The site addressed here, on a DUF3293 domain-containing protein, poses a mixed chemical problem. It is largely helical, with carboxylates lying among nonpolar side chains, so a binder must cover the hydrophobic surface without stranding charges away from water. All structures and outcomes were computed, and none rests on a binding measurement.

Target sequence: MVKTSELEVAYKATTYRVYLSGGICDLRIGQACEALRCWLETADCEQFSIITAYNPGSQPTDEAINAERQAQLECELLEGNYEPYAGQNVPDSDAWPVEESCFVPDLGPEDACALAEDYGQNAVISGGADGVPHLVWIEASEK

Starting nanobody (VHH): QVQLVESGGGLVQPGRSLRLSCAASGYDLYNFIMAWYRQAPGKQRELVASIGLSGHTRYADSVKGRFTISRDNGKNTVYLQMNSLKPEDTAVYYCNVFYLDYWGQGTQVTVSS

Structure prediction before any mutation:
Amino acid sequence: MVKTSELEVAYKATTYRVYLSGGICDLRIGQACEALRCWLETADCEQFSIITAYNPGSQPTDEAINAERQAQLECELLEGNYEPYAGQNVPDSDAWPVEESCFVPDLGPEDACALAEDYGQNAVISGGADGVPHLVWIEASEK
Amino acid sequence: QVQLVESGGGLVQPGRSLRLSCAASGYDLYNFIMAWYRQAPGKQRELVASIGLSGHTRYADSVKGRFTISRDNGKNTVYLQMNSLKPEDTAVYYCNVFYLDYWGQGTQVTVSS
């Protein structure tokens, strides 16, 4: 997995939309989301991650293939006893595709990176109880 | 529709080796995490090995060190090299897209003296 300044700019220029029981939360890297923080507090949840199986290596892929990979990821999360919620990574620019994602309560950054590495991803989003999402690069796993 | 065809099974004595192959049509296997599963009579199908898009592999504890999963993207084929076979490895072996419900006929592996 490869970190580049172009990828970092693109990932930070993206809204990480999460569809929770109380409504939609639109997240931005480094910014607190009060609705998310409240949801996490009510759920007694101390950490979360956002991961996707779309477009491995940040290479656009056919939608049907992406959807099937996303289904792989969703099944794997359920087998691991997680409760994934639907989400979308919505870039600011039309130069990057919209990607379906999973918002996963209780999934920490190390486990999120391990899961996402199998799907060829460069990074995940993780955060704590304060509701602030952070970019976490998989390249730190020496792959 | 996707078709996955397993081959390479057979009857072998304990301690011997077999190499299973999984070929696909209508589907580019390199796009997905691929896995081998097995099912012994009267038992549930279990995951044996998987291989991710980056080539990272995972194995069931019962086969670690003896089995190796690999893929050849040029041939659109996934392999399972099975060494040091034991009677408890007897099962029908299936390849599949990880966690998706496409099952072929499988290939029978029988380890018996």
């Amino acid at each position: 997995m490869v970190k580049t300044s172009e990828l970092e700019v693109a990932y930070k220029a993206t809204t990480y939309r999460v569809y929770l029981s109380g409504g939609i939360c639109d997240l931005r890297i480094g910014q607190a989301c009060e609705a998310l923080r409240c949801w996490l507090e009510t759920a007694d949840c101390e950490q979360f991650s956002i991961i996707t199986a779309y477009n491995p290596g940040s290479q656009p892929t056919d939608e049907a293939i992406n959807a099937e990979r996303q289904a792989q990821l969703e099944c794997e999360l359920l087998e691991g006893n997680y409760e994934p919620y639907a989400g979308q990574n919505v870039p600011d620019s039309d130069a990057w595709p919209v990607e379906e994602s999973c918002f996963v309560p209780d999934l920490g950054p190390e486990d999120a990176c391990a899961l996402a590495e199998d799907y060829g991803q460069n990074a995940v989003i993780s955060g704590g109880a304060d509701g602030v999402p952070h970019l976490v690069w998989i390249e730190a796993s020496e792959k | 529709q996707v078709q996955l065809v397993e081959s390479g099974g057979g009857l072998v004595q304990p301690g011997r080796s077999l190499r299973l192959s999984c070929a696909a049509s209508g589907y580019d296997l390199y796009n997905f995490i691929m896995a081998w599963y097995r099912q012994a009579p009267g038992k549930q199908r279990e995951l044996v090995a998987s291989i991710g898009l980056s080539g990272h592999t995972r194995y069931a504890d019962s086969v670690k060190g003896r089995f190796t999963i690999s893929r050849d993207n040029g041939k659109n084929t996934v392999y399972l090299q099975m060494n040091s076979l034991k009677p408890e490895d007897t099962a029908v072996y299936y390849c599949n897209v990880f966690y998706l419900d496409y099952w072929g006929q499988g290939t029978q592996v029988t380890v018996s003296s």

Numbering is sequential along each chain and follows no antibody scheme.

## Design 1: position 31

The first substitution was N to Y at position 31, in CDR1, where asparagine touched target I65 and made a backbone hydrogen bond to R69. Predicted binding was weaker. The complex could not be modelled reliably, leaving the cause unknown.

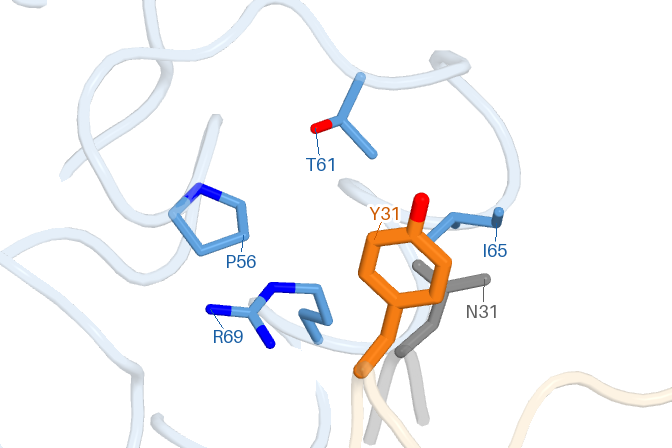
N to Y at position 31 near target I65 and R69, with the old side chain gray, the new one orange and target residues blue. Throughout, dashed lines are the polar contacts of just the one model drawn; the text counts only contacts that most of the models share.

## Design 2: positions 31 and 99

The starting nanobody next received N to G at position 31, beside target I65, and Y to G at position 99, whose CDR3 ring lay against target C75, E76 and E79. Computed binding went down. No dependable binding geometry emerged, and the two effects could not be separated.

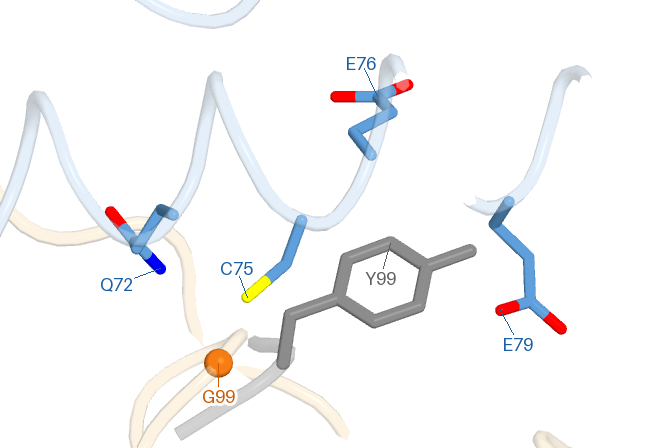
Y to G at position 99, overlaid on the earlier design's pose near target C75, E76 and E79.

## Design 3: position 56

In CDR2, H to R at position 56 replaced a histidine that hydrogen-bonded to target D118. The substitution was predicted to be advantageous and was carried forward. Arginine formed a salt bridge with D118 and a hydrogen bond to the target backbone at A114, so its reach and positive charge probably suited this acidic helix.

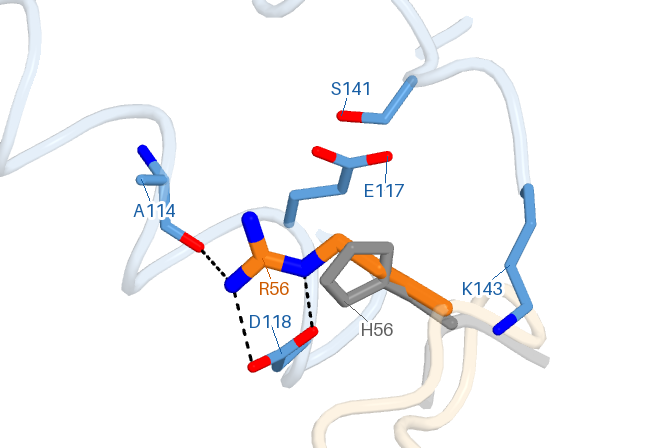
H to R at position 56, with target A114, E117 and D118.

## Design 4: position 99

Y to G at position 99 was now made alone, removing the ring from target C75, E76 and E79. Predicted binding was much weaker than for design 3. The nanobody's placement was uncertain, so contacts offered no explanation, although lost packing or a looser CDR3 may have mattered in this sequence.

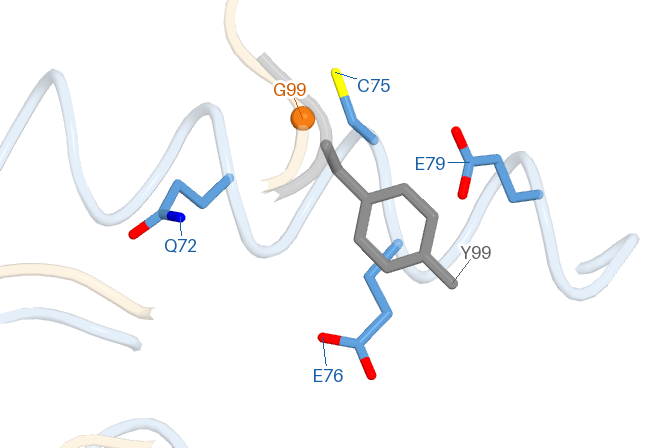
Y to G at position 99, facing target C75, E76 and E79.

## Design 5: position 53

L to Y at position 53 altered a CDR2 residue that rested on target P56 and Y119 and shared a backbone-to-backbone hydrogen bond with D118. The result was superior by the score and became the best design so far. Tyrosine kept those contacts and also reached target G120, while binder L100 lost contact with target E68. Broader coverage by the larger ring may explain the gain.

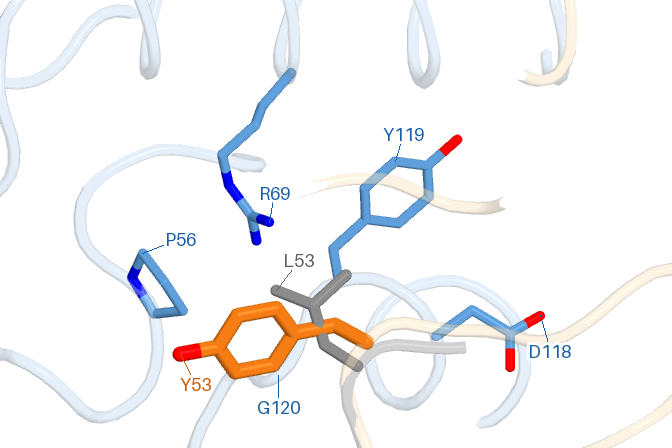
L to Y at position 53, beside target P56, Y119 and G120.

## Design 6: positions 31 and 99

N to Y at position 31 was combined with Y to G at position 99, changing the residues that met target I65 and the helix bearing C75, E76 and E79. Computed binding went down sharply relative to design 5. There was no trustworthy model to interpret, but each substitution had already been unfavorable alone.

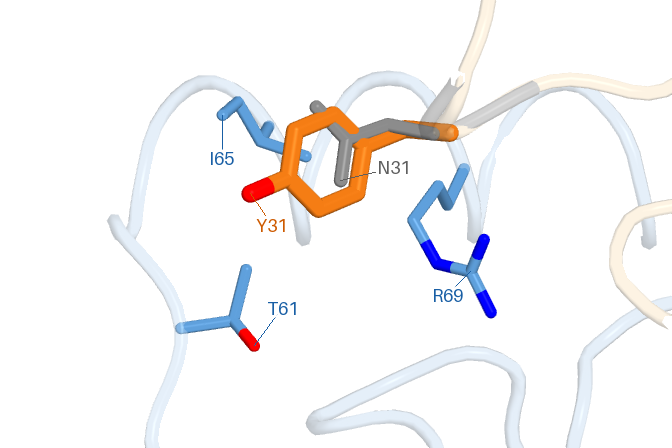
N to Y at position 31, with target T61, I65 and R69.

## Design 7: positions 31, 56 and 97

Three substitutions came together: N to W at position 31, R to N at position 56 and V to K at position 97. The old residues had respectively touched target I65, paired with D118 and grazed Q72. This design was far inferior to design 5 by the score.

Tryptophan contacted target P56, T61 and I65, asparagine hydrogen-bonded to E117 and S141, and lysine paired with E68. However, the salt bridges from binder position 56 to target D118 and from binder R58 to target E76 disappeared. These losses may have outweighed the additions, though no substitution was isolated.

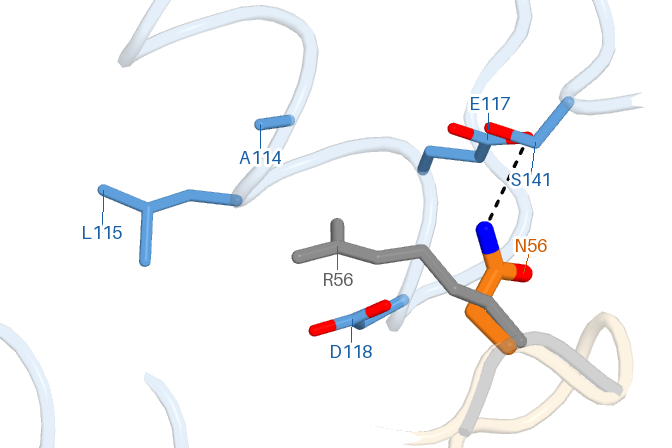
R to N at position 56, near target A114, E117, D118 and S141.

## Design 8: positions 31 and 33

N to Y at position 31, next to target I65, accompanied I to R at position 33. This CDR1 isoleucine lay against target D118 and Y119, with its backbone hydrogen-bonded to Q72. The pair was predicted to be severely damaging to design 5. Tyrosine added contact with target T61, and arginine traded the isoleucine's packing for salt bridges to E76 and D118, possibly a poor exchange.

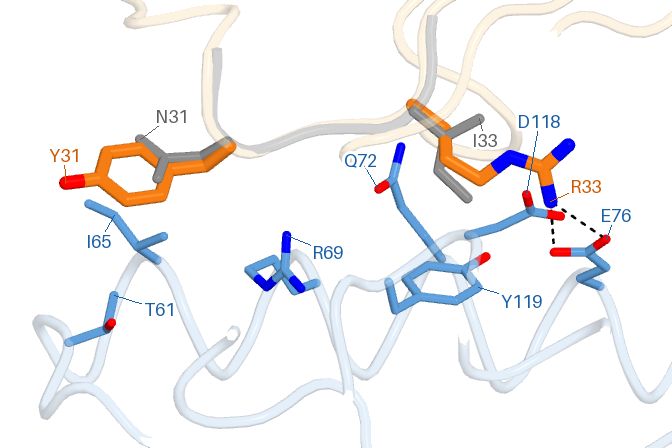
I to R at position 33 and N to Y at position 31, with target I65, E76 and D118.

## Design 9: position 33

I to R at position 33 was then made alone, again replacing the isoleucine on target D118 and Y119. Predicted binding was much weaker than for design 5. Yet arginine retained the packing and backbone bond while bridging target E76 and D118, so the contacts did not explain the result. Its bulky guanidinium group may have been costly to accommodate.

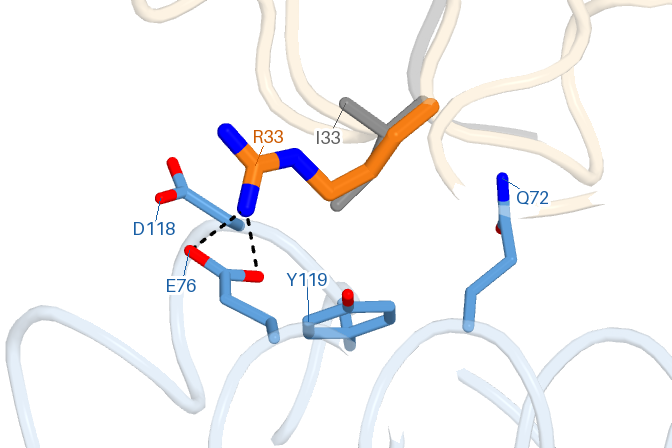
I to R at position 33, among target Q72, E76, D118 and Y119.

## Design 10: position 53

Y to H at position 53 exchanged the ring covering target P56, Y119 and G120 for a smaller one. Against design 5, computed binding went down steeply. Histidine touched the same residues and kept the backbone bond to target D118, suggesting that the difference lay in chemistry: polar imidazole may be a poor partner for proline and tyrosine rings.

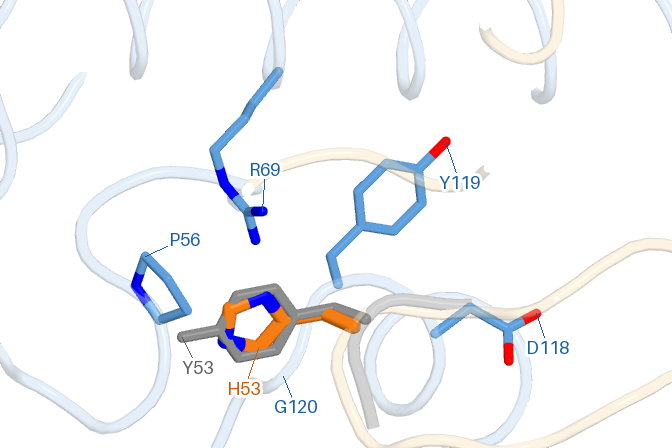
Y to H at position 53, near target P56, Y119 and G120.

## Design 11: positions 33, 53 and 57

This design combined I to K at position 33, Y to I at position 53 and T to Q at position 57. The outgoing isoleucine had contacted target D118 and Y119, and the tyrosine P56, Y119 and G120, whereas the CDR2 threonine had no persistent partner. Predicted binding was stronger than for design 5, and all three were kept.

K33 preserved the packing and formed salt bridges with target E76 and D118, I53 lay against target R69 and Y119, and Q57 remained unengaged. Binder N31 and R58 gained hydrogen bonds to target R69 and A114, respectively. Lysine's compact charged tip may fit where arginine's did not, but its contribution was not isolated.

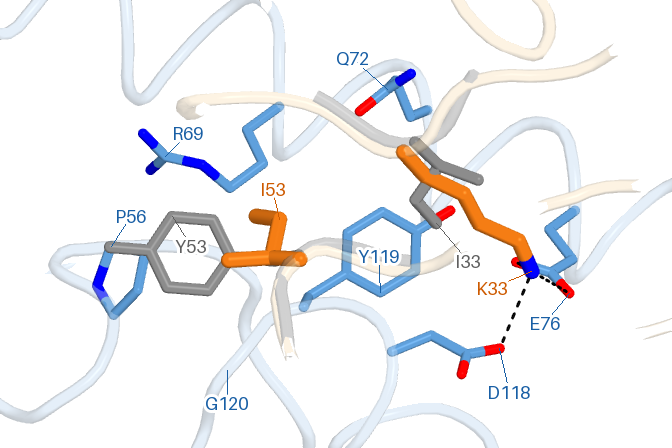
Y to I at position 53 and I to K at position 33, with target R69, E76, D118 and Y119.

## Design 12: positions 33, 97 and 99

The substitutions were K to V at position 33, V to T at position 97 and Y to H at position 99. Lysine had bridged target E76 and D118, valine had brushed Q72, and tyrosine had covered C75, E76 and E79. By the score, the result was far inferior to design 11.

Both of lysine's salt bridges vanished, and H99 shifted toward target E68 and A71. A backbone hydrogen bond to target Q72 passed from binder F98 to T97. The lost charge, the rearranged CDR3 or both could have been responsible.

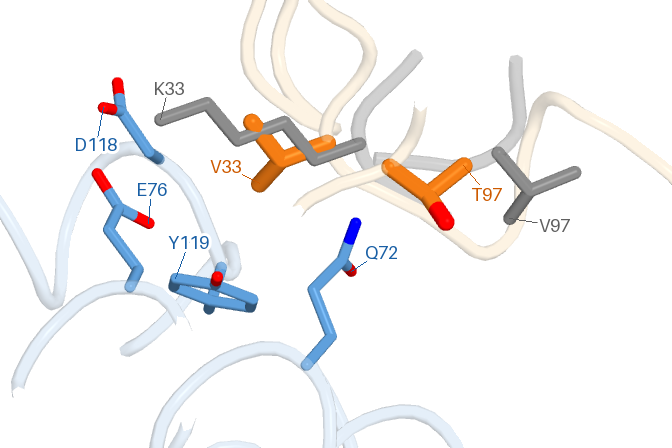
K to V at position 33 and V to T at position 97, near target Q72, E76 and D118.

## Design 13: position 31

N to Y at position 31 was applied to design 11, where asparagine touched target I65 and hydrogen-bonded to R69 through both backbone and side chain. Computed binding went down. Tyrosine reached target T61 but lost the side-chain bond, and binder F32 lost contact with target I65. Together with design 1, this suggested that a large ring fitted poorly here.

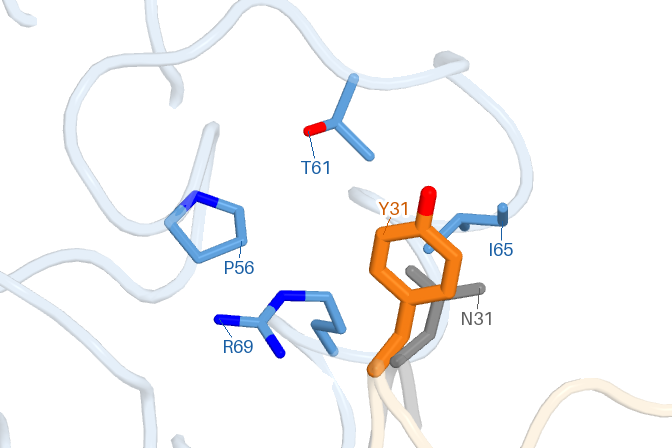
N to Y at position 31, beside target P56, T61, I65 and R69.

## Design 14: positions 53 and 99

I to M at position 53 was paired with Y to G at position 99. Isoleucine had rested on target R69 and Y119, and tyrosine on C75, E76 and E79. Computed binding went up relative to design 11, and both substitutions were retained.

Methionine lay against target P56, D118 and Y119 and kept the backbone bond, while glycine only skimmed C75. Binder N31 and S54 each lost a hydrogen bond. The flexible methionine may have fitted its patch better, but the contacts did not explain why glycine, so unfavorable in design 4, was accommodated here.

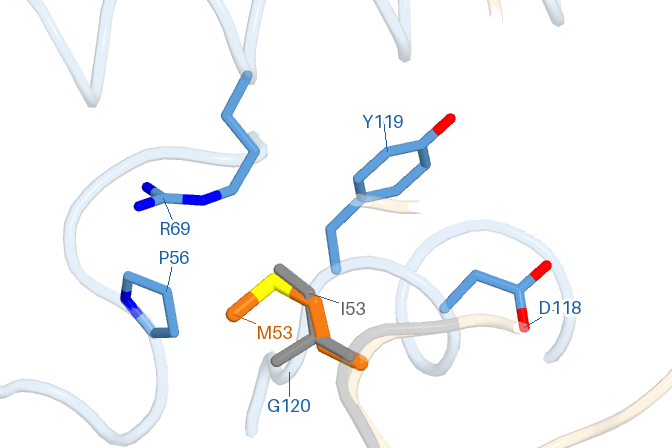
I to M at position 53, with target P56, D118 and Y119.

## Design 15: position 33

K to H at position 33 replaced the lysine spanning target E76 and D118. It was predicted to be highly damaging to design 14. Histidine retained only the backbone bond to target Q72, probably being too short and too seldom charged to pair with both carboxylates.

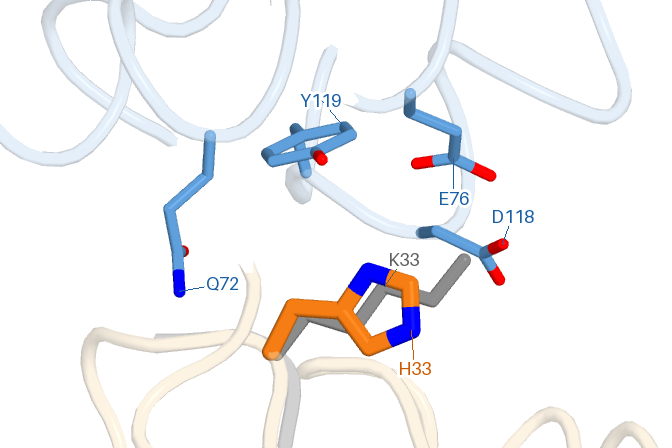
K to H at position 33, near target Q72, E76, D118 and Y119.

## Design 16: positions 32, 33 and 100

F to L at position 32, K to H at position 33 and L to F at position 100 were made together. Phenylalanine had contacted target I65, E68, R69 and Q72, lysine had bridged E76 and D118, and leucine had touched E68, A71 and Q72. Predicted binding was far weaker than for design 14. No reliable arrangement of the complex was found, and the histidine alone might have sufficed to cause the decline.

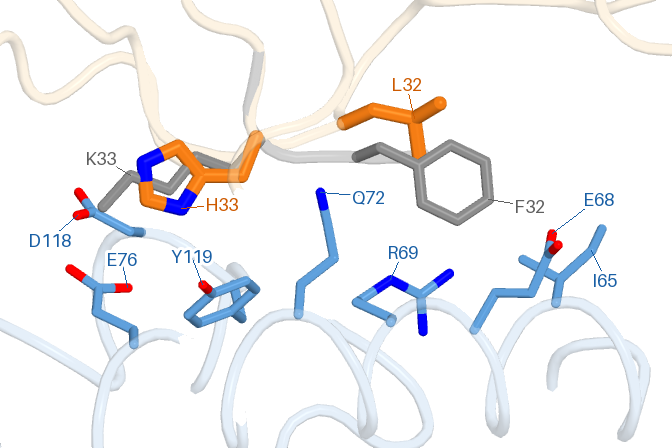
K to H at position 33 and F to L at position 32, overlaid on the earlier design's pose near target I65, Q72, E76 and D118.

## What the predictions favored

Design 14 was the best overall, far superior to the starting nanobody by the score, and its interface was modelled with confidence. It carried the new residues K33, M53, R56, Q57 and G99.

Final sequence: QVQLVESGGGLVQPGRSLRLSCAASGYDLYNFKMAWYRQAPGKQRELVASIGMSGRQRYADSVKGRFTISRDNGKNTVYLQMNSLKPEDTAVYYCNVFGLDYWGQGTQVTVSS

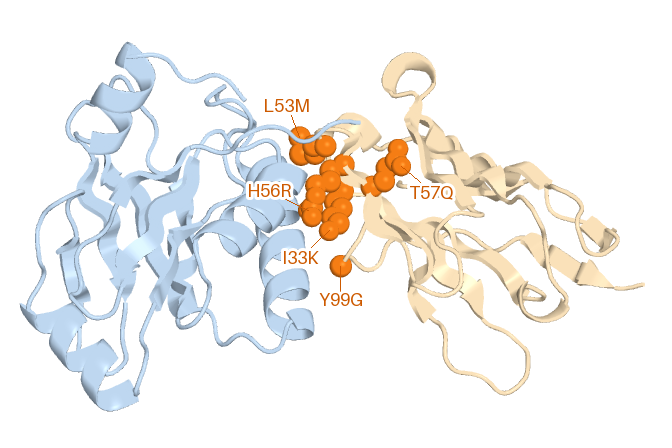
The final complex, with the target pale blue, the binder pale orange and side chains differing from the start as orange spheres.

The predictions favored long, positive side chains facing target E76 and D118: lysine at binder position 33 and arginine at 56, alongside the original R58. Position 53 favored a largely nonpolar side chain against target Y119, with tyrosine superior to leucine, and isoleucine and methionine succeeding within combinations. Binder Y27, N31, F32, F98, L100 and Y102 lined the target helix from I65 to E76, although of these only N31 was varied alone.

The predictions argued against large aromatics at binder position 31, arginine or histidine at 33, and histidine at 53. Glycine at 99 succeeded only in the design containing both K33 and M53, so it was not a generally safe substitution. Added contacts, even salt bridges, did not by themselves ensure stronger predicted binding.